# Fitting a nanobody to a SnoaL-like protein

A protein surface built largely from loops, with aromatic and aliphatic side chains lying among charged ones, poses a chemical problem. A binder must cover nonpolar groups without stripping water from polar groups that then find no partner. Here the surface belonged to a SnoaL-like domain-containing protein, and the binder was a nanobody, numbered sequentially along its chain.

Target sequence: MTKSAIKTNQAQIRQLIADQQEAICAKDVARIVSNYATEVIIFDIKPPFQTHGKEALRQVWSECLPYFPDSFEIETRDLNITVNDDLAVAHWLSHFTSIEVDHPAMQTWMRITAVCQRHQDEWQILHEHISVPFDPHTSQAVFTLNP

Starting nanobody: QVQLVESGGGLVQAGDSLRLSCAASGRTISTYAMAWFRQAPGKEREFVAAISASKGKTYYADSVRGRFTISKDNAKNTVNLRMNSLKSEDTAIYYCAASNLNFPMPLSSPEYYQYWGQGTQVTVSS

Predicted starting complex, target first:
């Protein structure tokens, strides 16, 4: 893979992530799920244990978005992208920034990993994993840590 | 942490009203989302009603909307369920649940709640 092809693929993955975050802030379910593979697997921070498929993911977002604040932003740090041919792995840190106090757990920094595959010059997300640290001493997720 | 104890269950006739109460101890519930779930014999636990943490928005299952009312009493540290126009289908063990997780997800999901009471029996005879 040439240096130019690597830069192009990395730019496309960066844009895919930015487009998804913009869609989340706009509460646009169709755009949120548009770049996911039909048989995507999601390990989310919250139940259920996992989500199988793009249509199940669409349903999850449709059910959850009414509980989001009226407006919010997403801050992202430490985006790392590794591309090998038609497969890419990206991982980054994000948190929601919000002016409402009803959702303190939304403001916590989350760790996200996405596995992407290119089909016909389009990148799709095959798998996404979102987590926060778990404290084995308390058996609780930790929502207070910062990068 | 938070301990929840339900009370007010009993045997009533169809058409009657009943008021369930859930007393919380250990923490104030003013920052907790609170809910009622119920489970009839041989059935899965189902959502009845919820009230959000700070803004006190209320949510109801379709089967109880217009008949049941959930409310929080921060002074008594209780959450209540007033049940009007009871039907035989309302017969179940009613469970109080609480969460301070405050994620943007459906309050009808039992996985959202960290703390649960032991339940109180409501029986509606025809």
């Amino acid at each position: 893979m040439t240096k130019s092809a690597i830069k192009t693929n990395q730019a496309q993955i960066r844009q895919l992530i930015a487009d998804q975050q913009e869609a989340i802030c706009a509460k646009d379910v169709a755009r949120i799920v548009s770049n996911y593979a039909t048989e995507v697997i999601i390990f989310d921070i919250k139940p259920p244990f996992q989500t199988h498929g793009k249509e199940a993911l669409r349903q999850v977002w449709s059910e959850c978005l009414p509980y989001f604040p009226d407006s919010f932003e997403i801050e992202t740090r430490d985006l790392n992208i590794t591309v090998n041919d038609d497969l890419a792995v990206a991982h980054w840190l994000s948190h929601f920034t919000s002016i409402e106090v009803d959702h303190p757990a939304m403001q916590t920094w989350m760790r996200i990993t996405a596995v992407c595959q290119r089909h016909q010059d389009e990148w799709q997300i095959l798998h996404e994993h979102i987590s926060v640290p778990f404290d084995p001493h308390t058996s609780q997720a930790v929502f207070t840590l910062n990068p | 942490q938070v301990q929840l104890v339900e009370s007010g269950g009993g045997l009533v006739q169809a058409g009657d009203s009943l008021r369930l109460s859930c007393a919380a101890s250990g923490r104030t519930i003013s920052t907790y989302a609170m809910a009622w779930f119920r489970q009839a014999p041989g059935k899965e636990r189902e959502f009845v009603a919820a009230i959000s943490a700070s803004k006190g928005k209320t949510y109801y299952a379709d089967s109880v909307r217009g008949r049941f009312t959930i409310s929080k009493d921060n002074a008594k540290n209780t959450v209540n369920l007033r049940m009007n126009s009871l039907k035989s289908e309302d017969t179940a063990i009613y469970y109080c649940a609480a969460s301070n997780l405050n994620f943007p997800m459906p309050l009808s999901s039992p996985e959202y709640y960290q703390y649960w009471g032991q339940g109180t029996q409501v029986t509606v005879s025809s």

All structures and outcomes below were computed, and no affinity was measured. Each round mutated the best design so far, the incumbent, and was judged against it. The first incumbent, the starting nanobody, had no reliable binding pose.

## Round 1: F103Y

The F103Y variant was predicted to engage the target less strongly than the incumbent did. The mutation added a hydroxyl to a CDR3 ring, but neither design docked convincingly, so no contact could explain the loss.

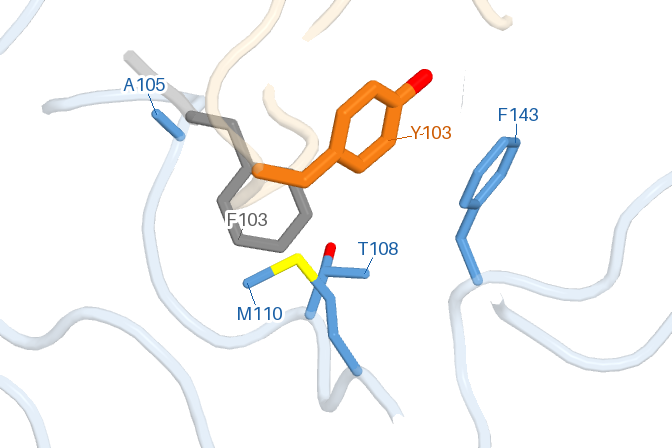
F103Y near target A105, T108, M110 and F143, with the old binder laid onto the new pose; close-ups show old side chains in gray, new ones in orange and target residues in blue. These views use one predicted model apiece and draw its polar contacts as dashes; the discussion ignores those that don't recur across predictions.

## Round 2: K55T

Making K55T lowered predicted binding. A long, positive CDR2 side chain became short and neutral. With both poses uncertain, the cause stayed unknown, and the starting design remained the incumbent.

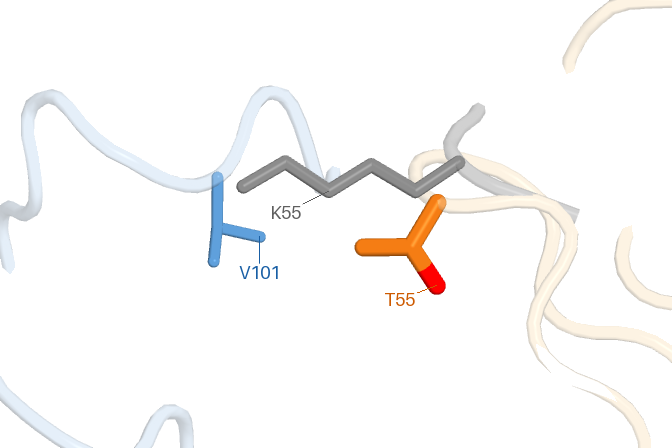
K55T near target V101, with the old binder laid onto the new pose.

## Round 3: A53S, N102P, P104F and S109H

Modelling A53S, N102P, P104F and S109H together suggested better binding, and all four were carried forward.

A credible pose emerged. In CDR3, the binder's F104 nestled among target Y67, F68, P69, F96 and M106, while its P102 lay against target A105, M106 and F143. Binder S53 only grazed target D102, H103 and M106, and binder H109 brushed target E63. Burying a phenyl ring and stiffening the loop at position 102 were plausible benefits, but this round could not apportion credit.

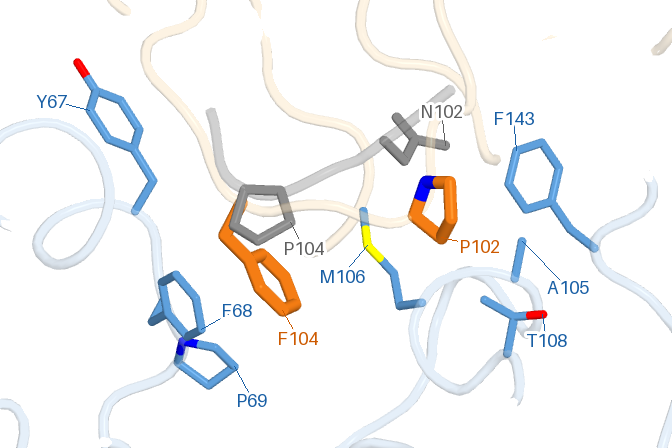
P104F and N102P with target Y67, F68, P69, A105, M106, T108 and F143.

## Round 4: T31I

In the prediction, T31I looked like neither a better nor a worse binder than the incumbent. Threonine in CDR1 had skimmed target D102 and H103, whereas isoleucine rested against H103. The closer contact brought no evident gain, and T31 stayed.

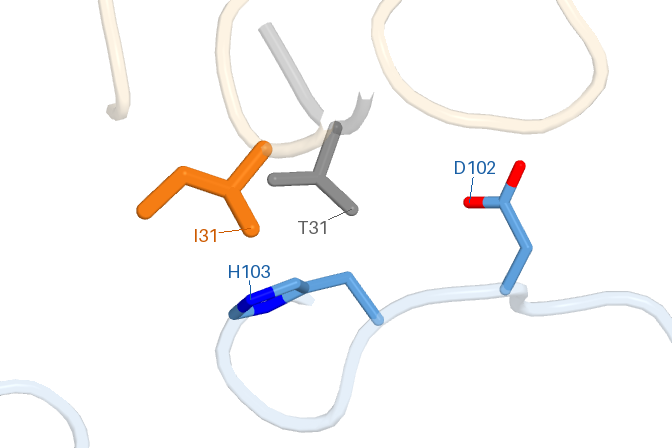
T31I beside target D102 and H103.

## Round 5: F103Y

With F103Y placed in this newer background, the binder was expected to hold the target more loosely. Its F103 had lain against target I45 and F143, and tyrosine left the pose uncertain. A hydroxyl is costly to bury without a partner, which may have mattered beside these nonpolar residues.

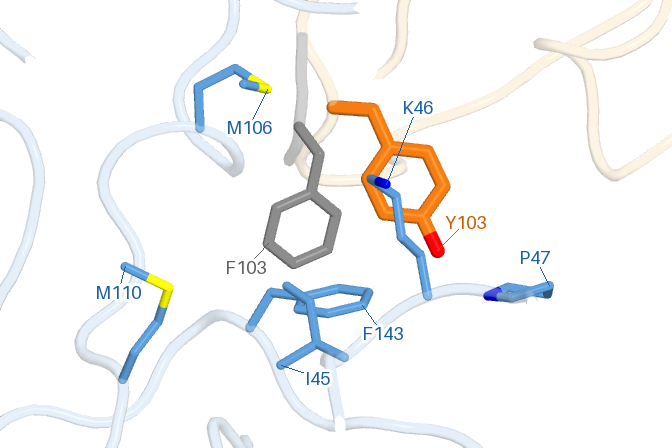
F103Y with target I45, K46, P47, M106, M110 and F143.

## Round 6: F103W

Carrying F103W, the binder was predicted to bind worse than the incumbent. No dependable pose remained to replace phenylalanine's contacts with target I45 and F143. Tyrosine and tryptophan both add bulk and a polar group, so either feature could have been the obstacle.

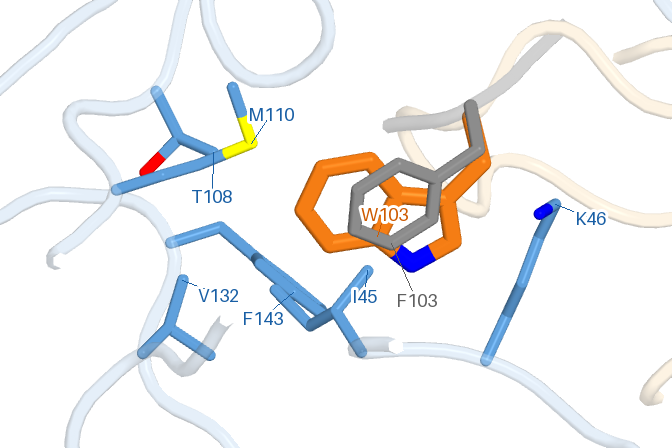
F103W with target I45, K46, T108, M110, V132 and F143.

## Round 7: F104Y

The F104Y variant engaged the target less strongly in the model. The binder's F104 had sat among target Y67, F68, P69, F96 and M106, but the tyrosine variant could not be placed reliably. This hydrophobic pocket probably lacked room, or a partner, for the hydroxyl.

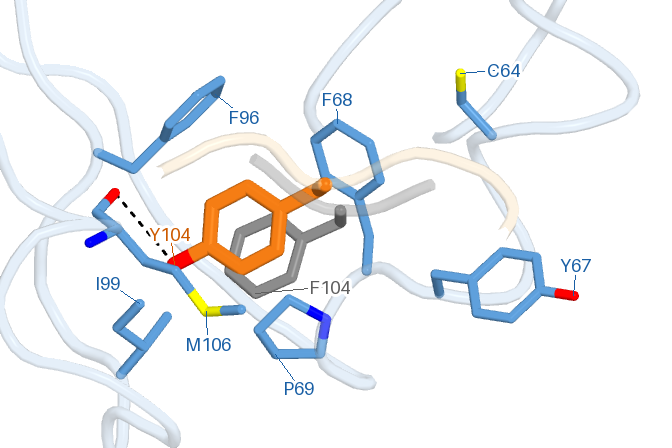
F104Y with target C64, Y67, F68, P69, F96, I99 and M106.

## Round 8: T31I, S54A, F103Y and F104S

Making T31I, S54A, F103Y and F104S sent predicted binding sharply down, and the pose became unreliable. Binder T31 and S54 had made only glancing contacts around target D102, whereas both phenylalanines had met hydrophobic surfaces. F103Y had already cost binding alone, and serine could hardly fill the pocket around F104, although the shares of blame were unresolved.

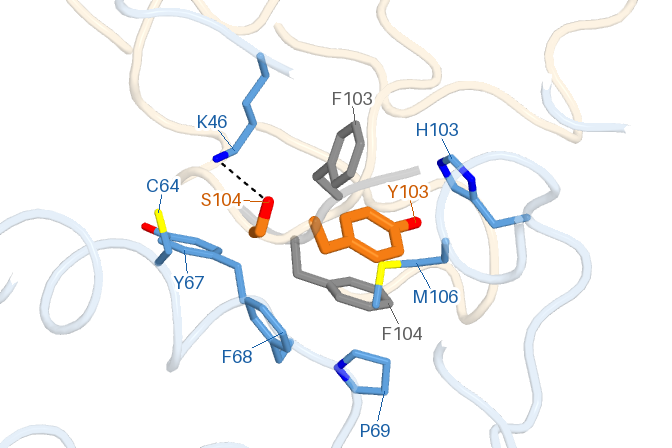
F104S and F103Y with target K46, C64, Y67, F68, P69, H103 and M106.

## Round 9: Y32S, K55Y, M105Q and P106I

Modelling Y32S, K55Y, M105Q and P106I suggested much poorer binding, with no trustworthy pose. Binder Y32 had lacked a steady contact, and K55 had just reached target D102. In CDR3, M105 had leaned on target K46, and P106 on the helical E63, C64 and Y67. Disturbing that packing was a plausible cause, but no mutation was isolated.

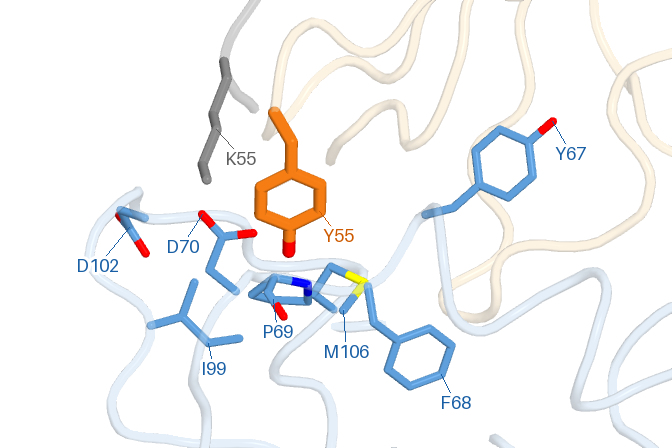
K55Y with target Y67, F68, P69, D70, I99, D102 and M106.

## Round 10: F104H

F104H looked like a far worse binder than the incumbent in the prediction. Histidine kept a flat ring, yet the pose became uncertain. Its smaller, more polar ring presumably suited the pocket around target F68 and F96 poorly.

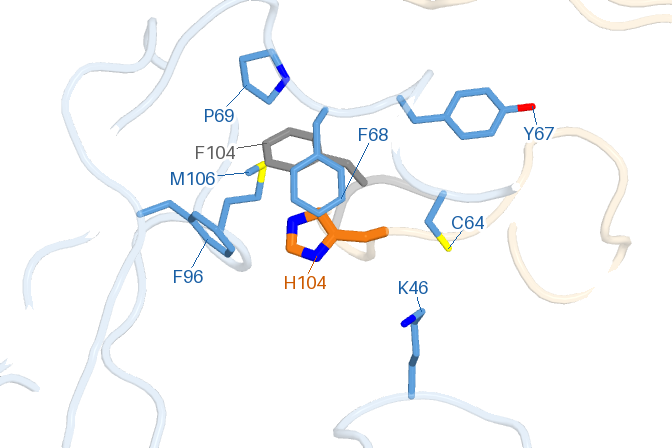
F104H with target K46, C64, Y67, F68, P69, F96 and M106.

## Round 11: S54V

Once S54V was introduced, the binder was predicted to bind much more tightly, and this variant became the incumbent.

Serine in CDR2 had only brushed target D102, whereas valine settled against target P69 and V101. Elsewhere, binder T31 came to rest on target D102, and binder K57 formed a salt bridge with target D70. A small branched hydrocarbon apparently matched this nonpolar patch and helped seat the surrounding binder residues.

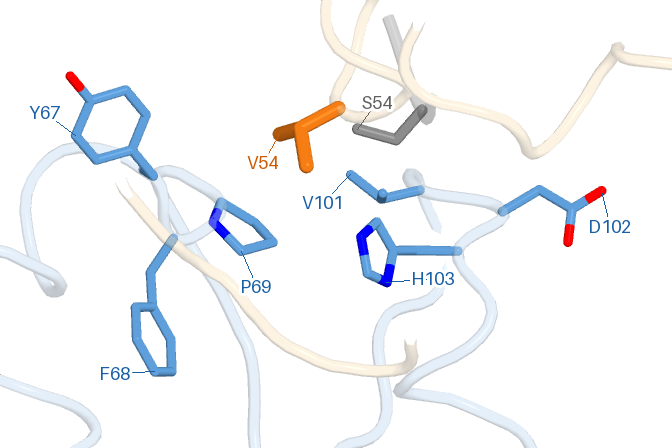
S54V with target Y67, F68, P69, V101, D102 and H103.

## Round 12: T31K, K57R, F103Q and L107V

Carrying T31K, K57R, F103Q and L107V, the binder was expected to bind far worse, and its pose shifted.

Salt bridges were plentiful: binder K31 paired with target D102, R57 kept the link to target D70, and K55 also reached D70. Binder V107 still met target Y67. However, Q103 abandoned target I45, K46 and F143 for Y67, and binder F104 lost target P69. The added charge pairs apparently could not offset the disrupted hydrophobic packing.

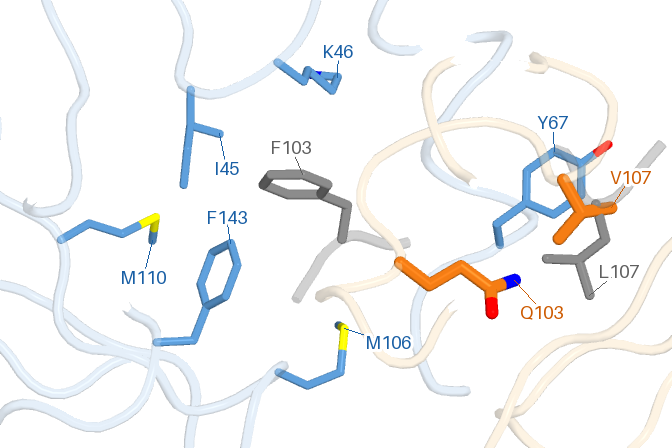
F103Q and L107V with target I45, K46, Y67, M106, M110 and F143.

## Round 13: A33S

The A33S variant was predicted to engage the target more strongly, and it became the incumbent. Neither alanine nor serine at this CDR1 position touched the target steadily, so the contacts did not explain the gain.

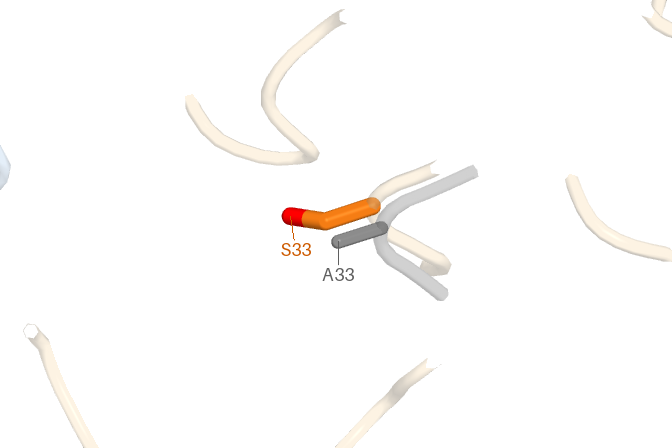
A33S, with no target residue close enough to be drawn.

## Round 14: S53Y

Making S53Y cut predicted binding steeply. The binder's S53 had by now formed a hydrogen bond to target H103, which tyrosine traded for packing against H103 and M106. CDR3 suffered too: binder L101 lost target F143, binder P102 lost target P104, and binder F104 lost target H103. The large ring may have wedged the surfaces apart.

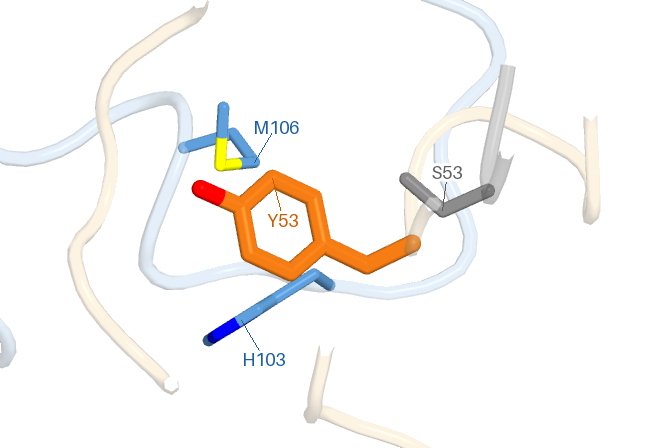
S53Y beside target H103 and M106.

## Round 15: P102G

Modelling P102G suggested much poorer binding. Proline had fitted against target P104, A105, T108 and F143, whereas glycine made only faint contacts there. Binder L101 also lost target F143, and binder F104 lost target Y67 and H103. Proline probably supplied both a packing surface and a backbone restraint that positioned its neighbors.

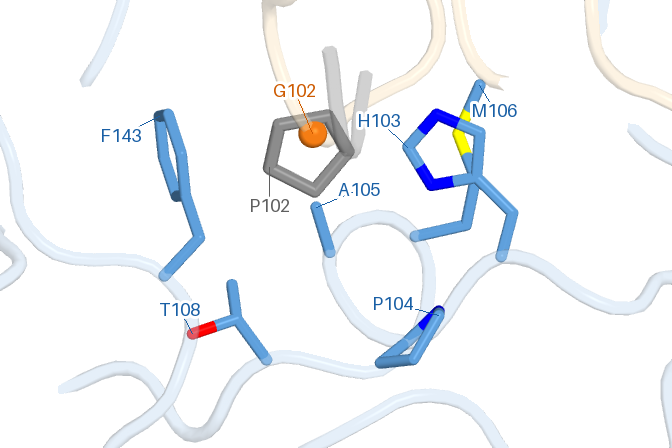
P102G with target H103, P104, A105, M106, T108 and F143.

## Round 16: S53L, Y59Q, N100D and P106V

The variant with S53L, Y59Q, N100D and P106V looked far worse in the prediction and had no reliable pose. Binder S53 had hydrogen-bonded to target H103, Y59 had rested on target Y67, N100 had grazed target P104, and P106 had covered target E63, C64 and Y67. Leucine could not keep that hydrogen bond, but any of these mutations might have contributed.

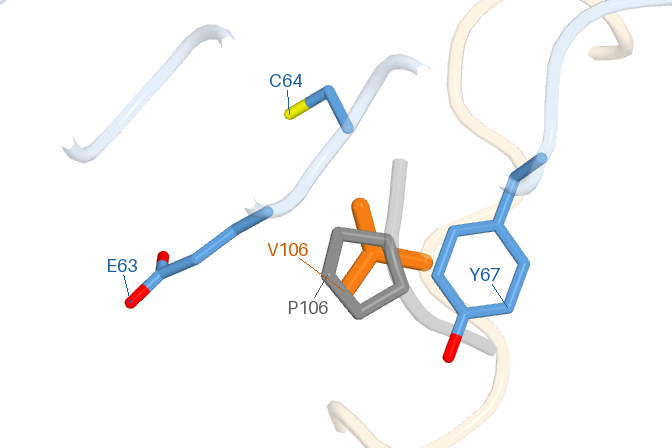
P106V near target E63, C64 and Y67, with the variant laid onto the earlier design's pose.

## Round 17: F104L

With F104L in place, the binder was expected to hold the target much more loosely. Leucine retained target F68 and H103 but lost Y67, P69, F96 and A105. Hydrophobicity alone thus seemed insufficient; given the tyrosine and histidine results, the pocket apparently preferred a broad, flat, wholly nonpolar ring.

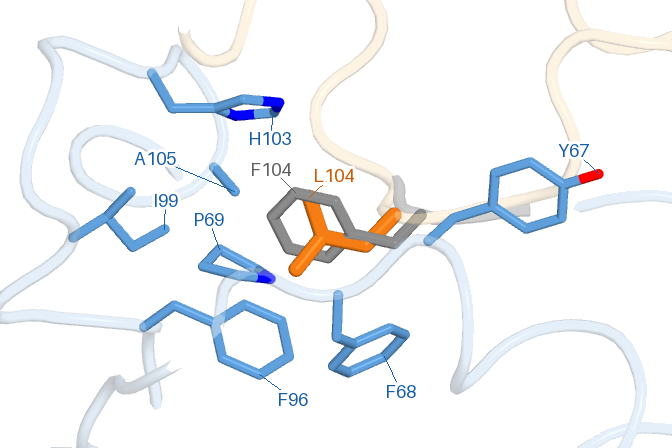
F104L with target Y67, F68, P69, F96, I99, H103 and A105.

## Round 18: T31A, N100Y, F104Y and L107K

Carrying T31A, N100Y, F104Y and L107K, the binder was predicted to bind far worse and could not be docked convincingly. Binder T31 had contacted target D102, N100 had skimmed target P104, F104 had filled the aromatic pocket, and L107 had lain against target Y67. F104Y was a suspect after round 7, though the others may have added to the loss.

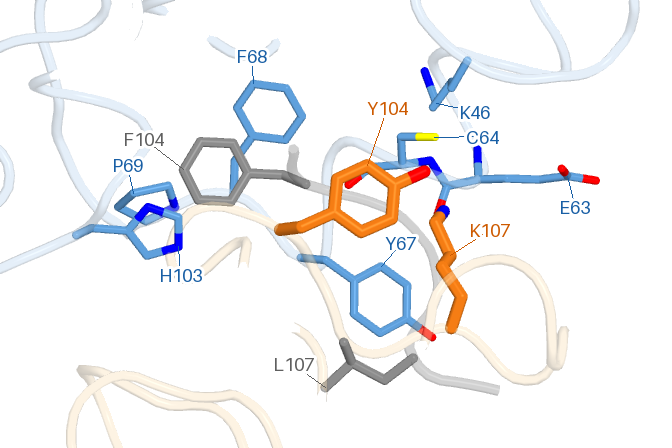
F104Y and L107K near target K46, E63, C64, Y67, F68, P69 and H103, with the variant laid onto the earlier design's pose.

## What this target wants

The best design came from round 13 and carried A33S, A53S, S54V, N102P, P104F and S109H. It had a confidently modelled interface and far better predicted binding than the start.

Final nanobody: QVQLVESGGGLVQAGDSLRLSCAASGRTISTYSMAWFRQAPGKEREFVAAISSVKGKTYYADSVRGRFTISKDNAKNTVNLRMNSLKSEDTAIYYCAASNLPFFMPLSHPEYYQYWGQGTQVTVSS

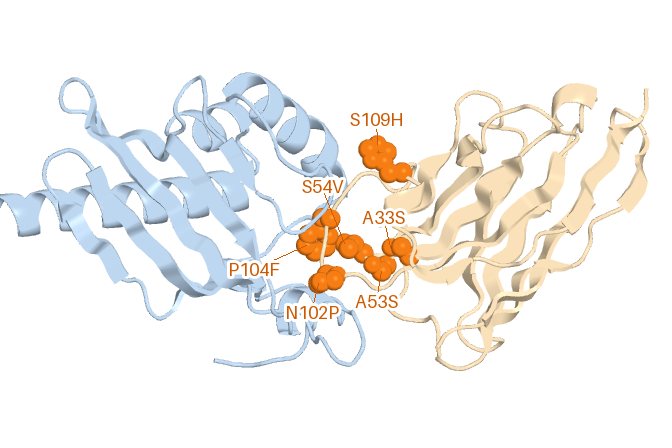
The final complex, with the target in pale blue, the binder in pale orange and side chains that differ from the start as orange spheres.

The predictions favored a hydrophobic CDR3 with exacting shapes: phenylalanine at 104 in the pocket around target Y67, F68, P69 and F96, phenylalanine at 103 against target I45, K46 and F143, and proline at 102 against target P104, A105, T108 and F143. Binder L101, M105, P106, L107 and Y59 extended the packing, although none was tested alone.

In CDR2, the models favored a small hydrogen-bonding residue at 53 for target H103, and valine at 54 beside target P69. Binder K55 ended in salt bridges with target D70 and E100. In CDR1, position 31 accepted threonine or isoleucine, and serine at 33 helped for unexplained reasons.

The predictions argued against larger or more polar replacements for either phenylalanine, leucine at 104, glycine at 102, bulk at 53, and gaining salt bridges at the expense of the hydrophobic contacts.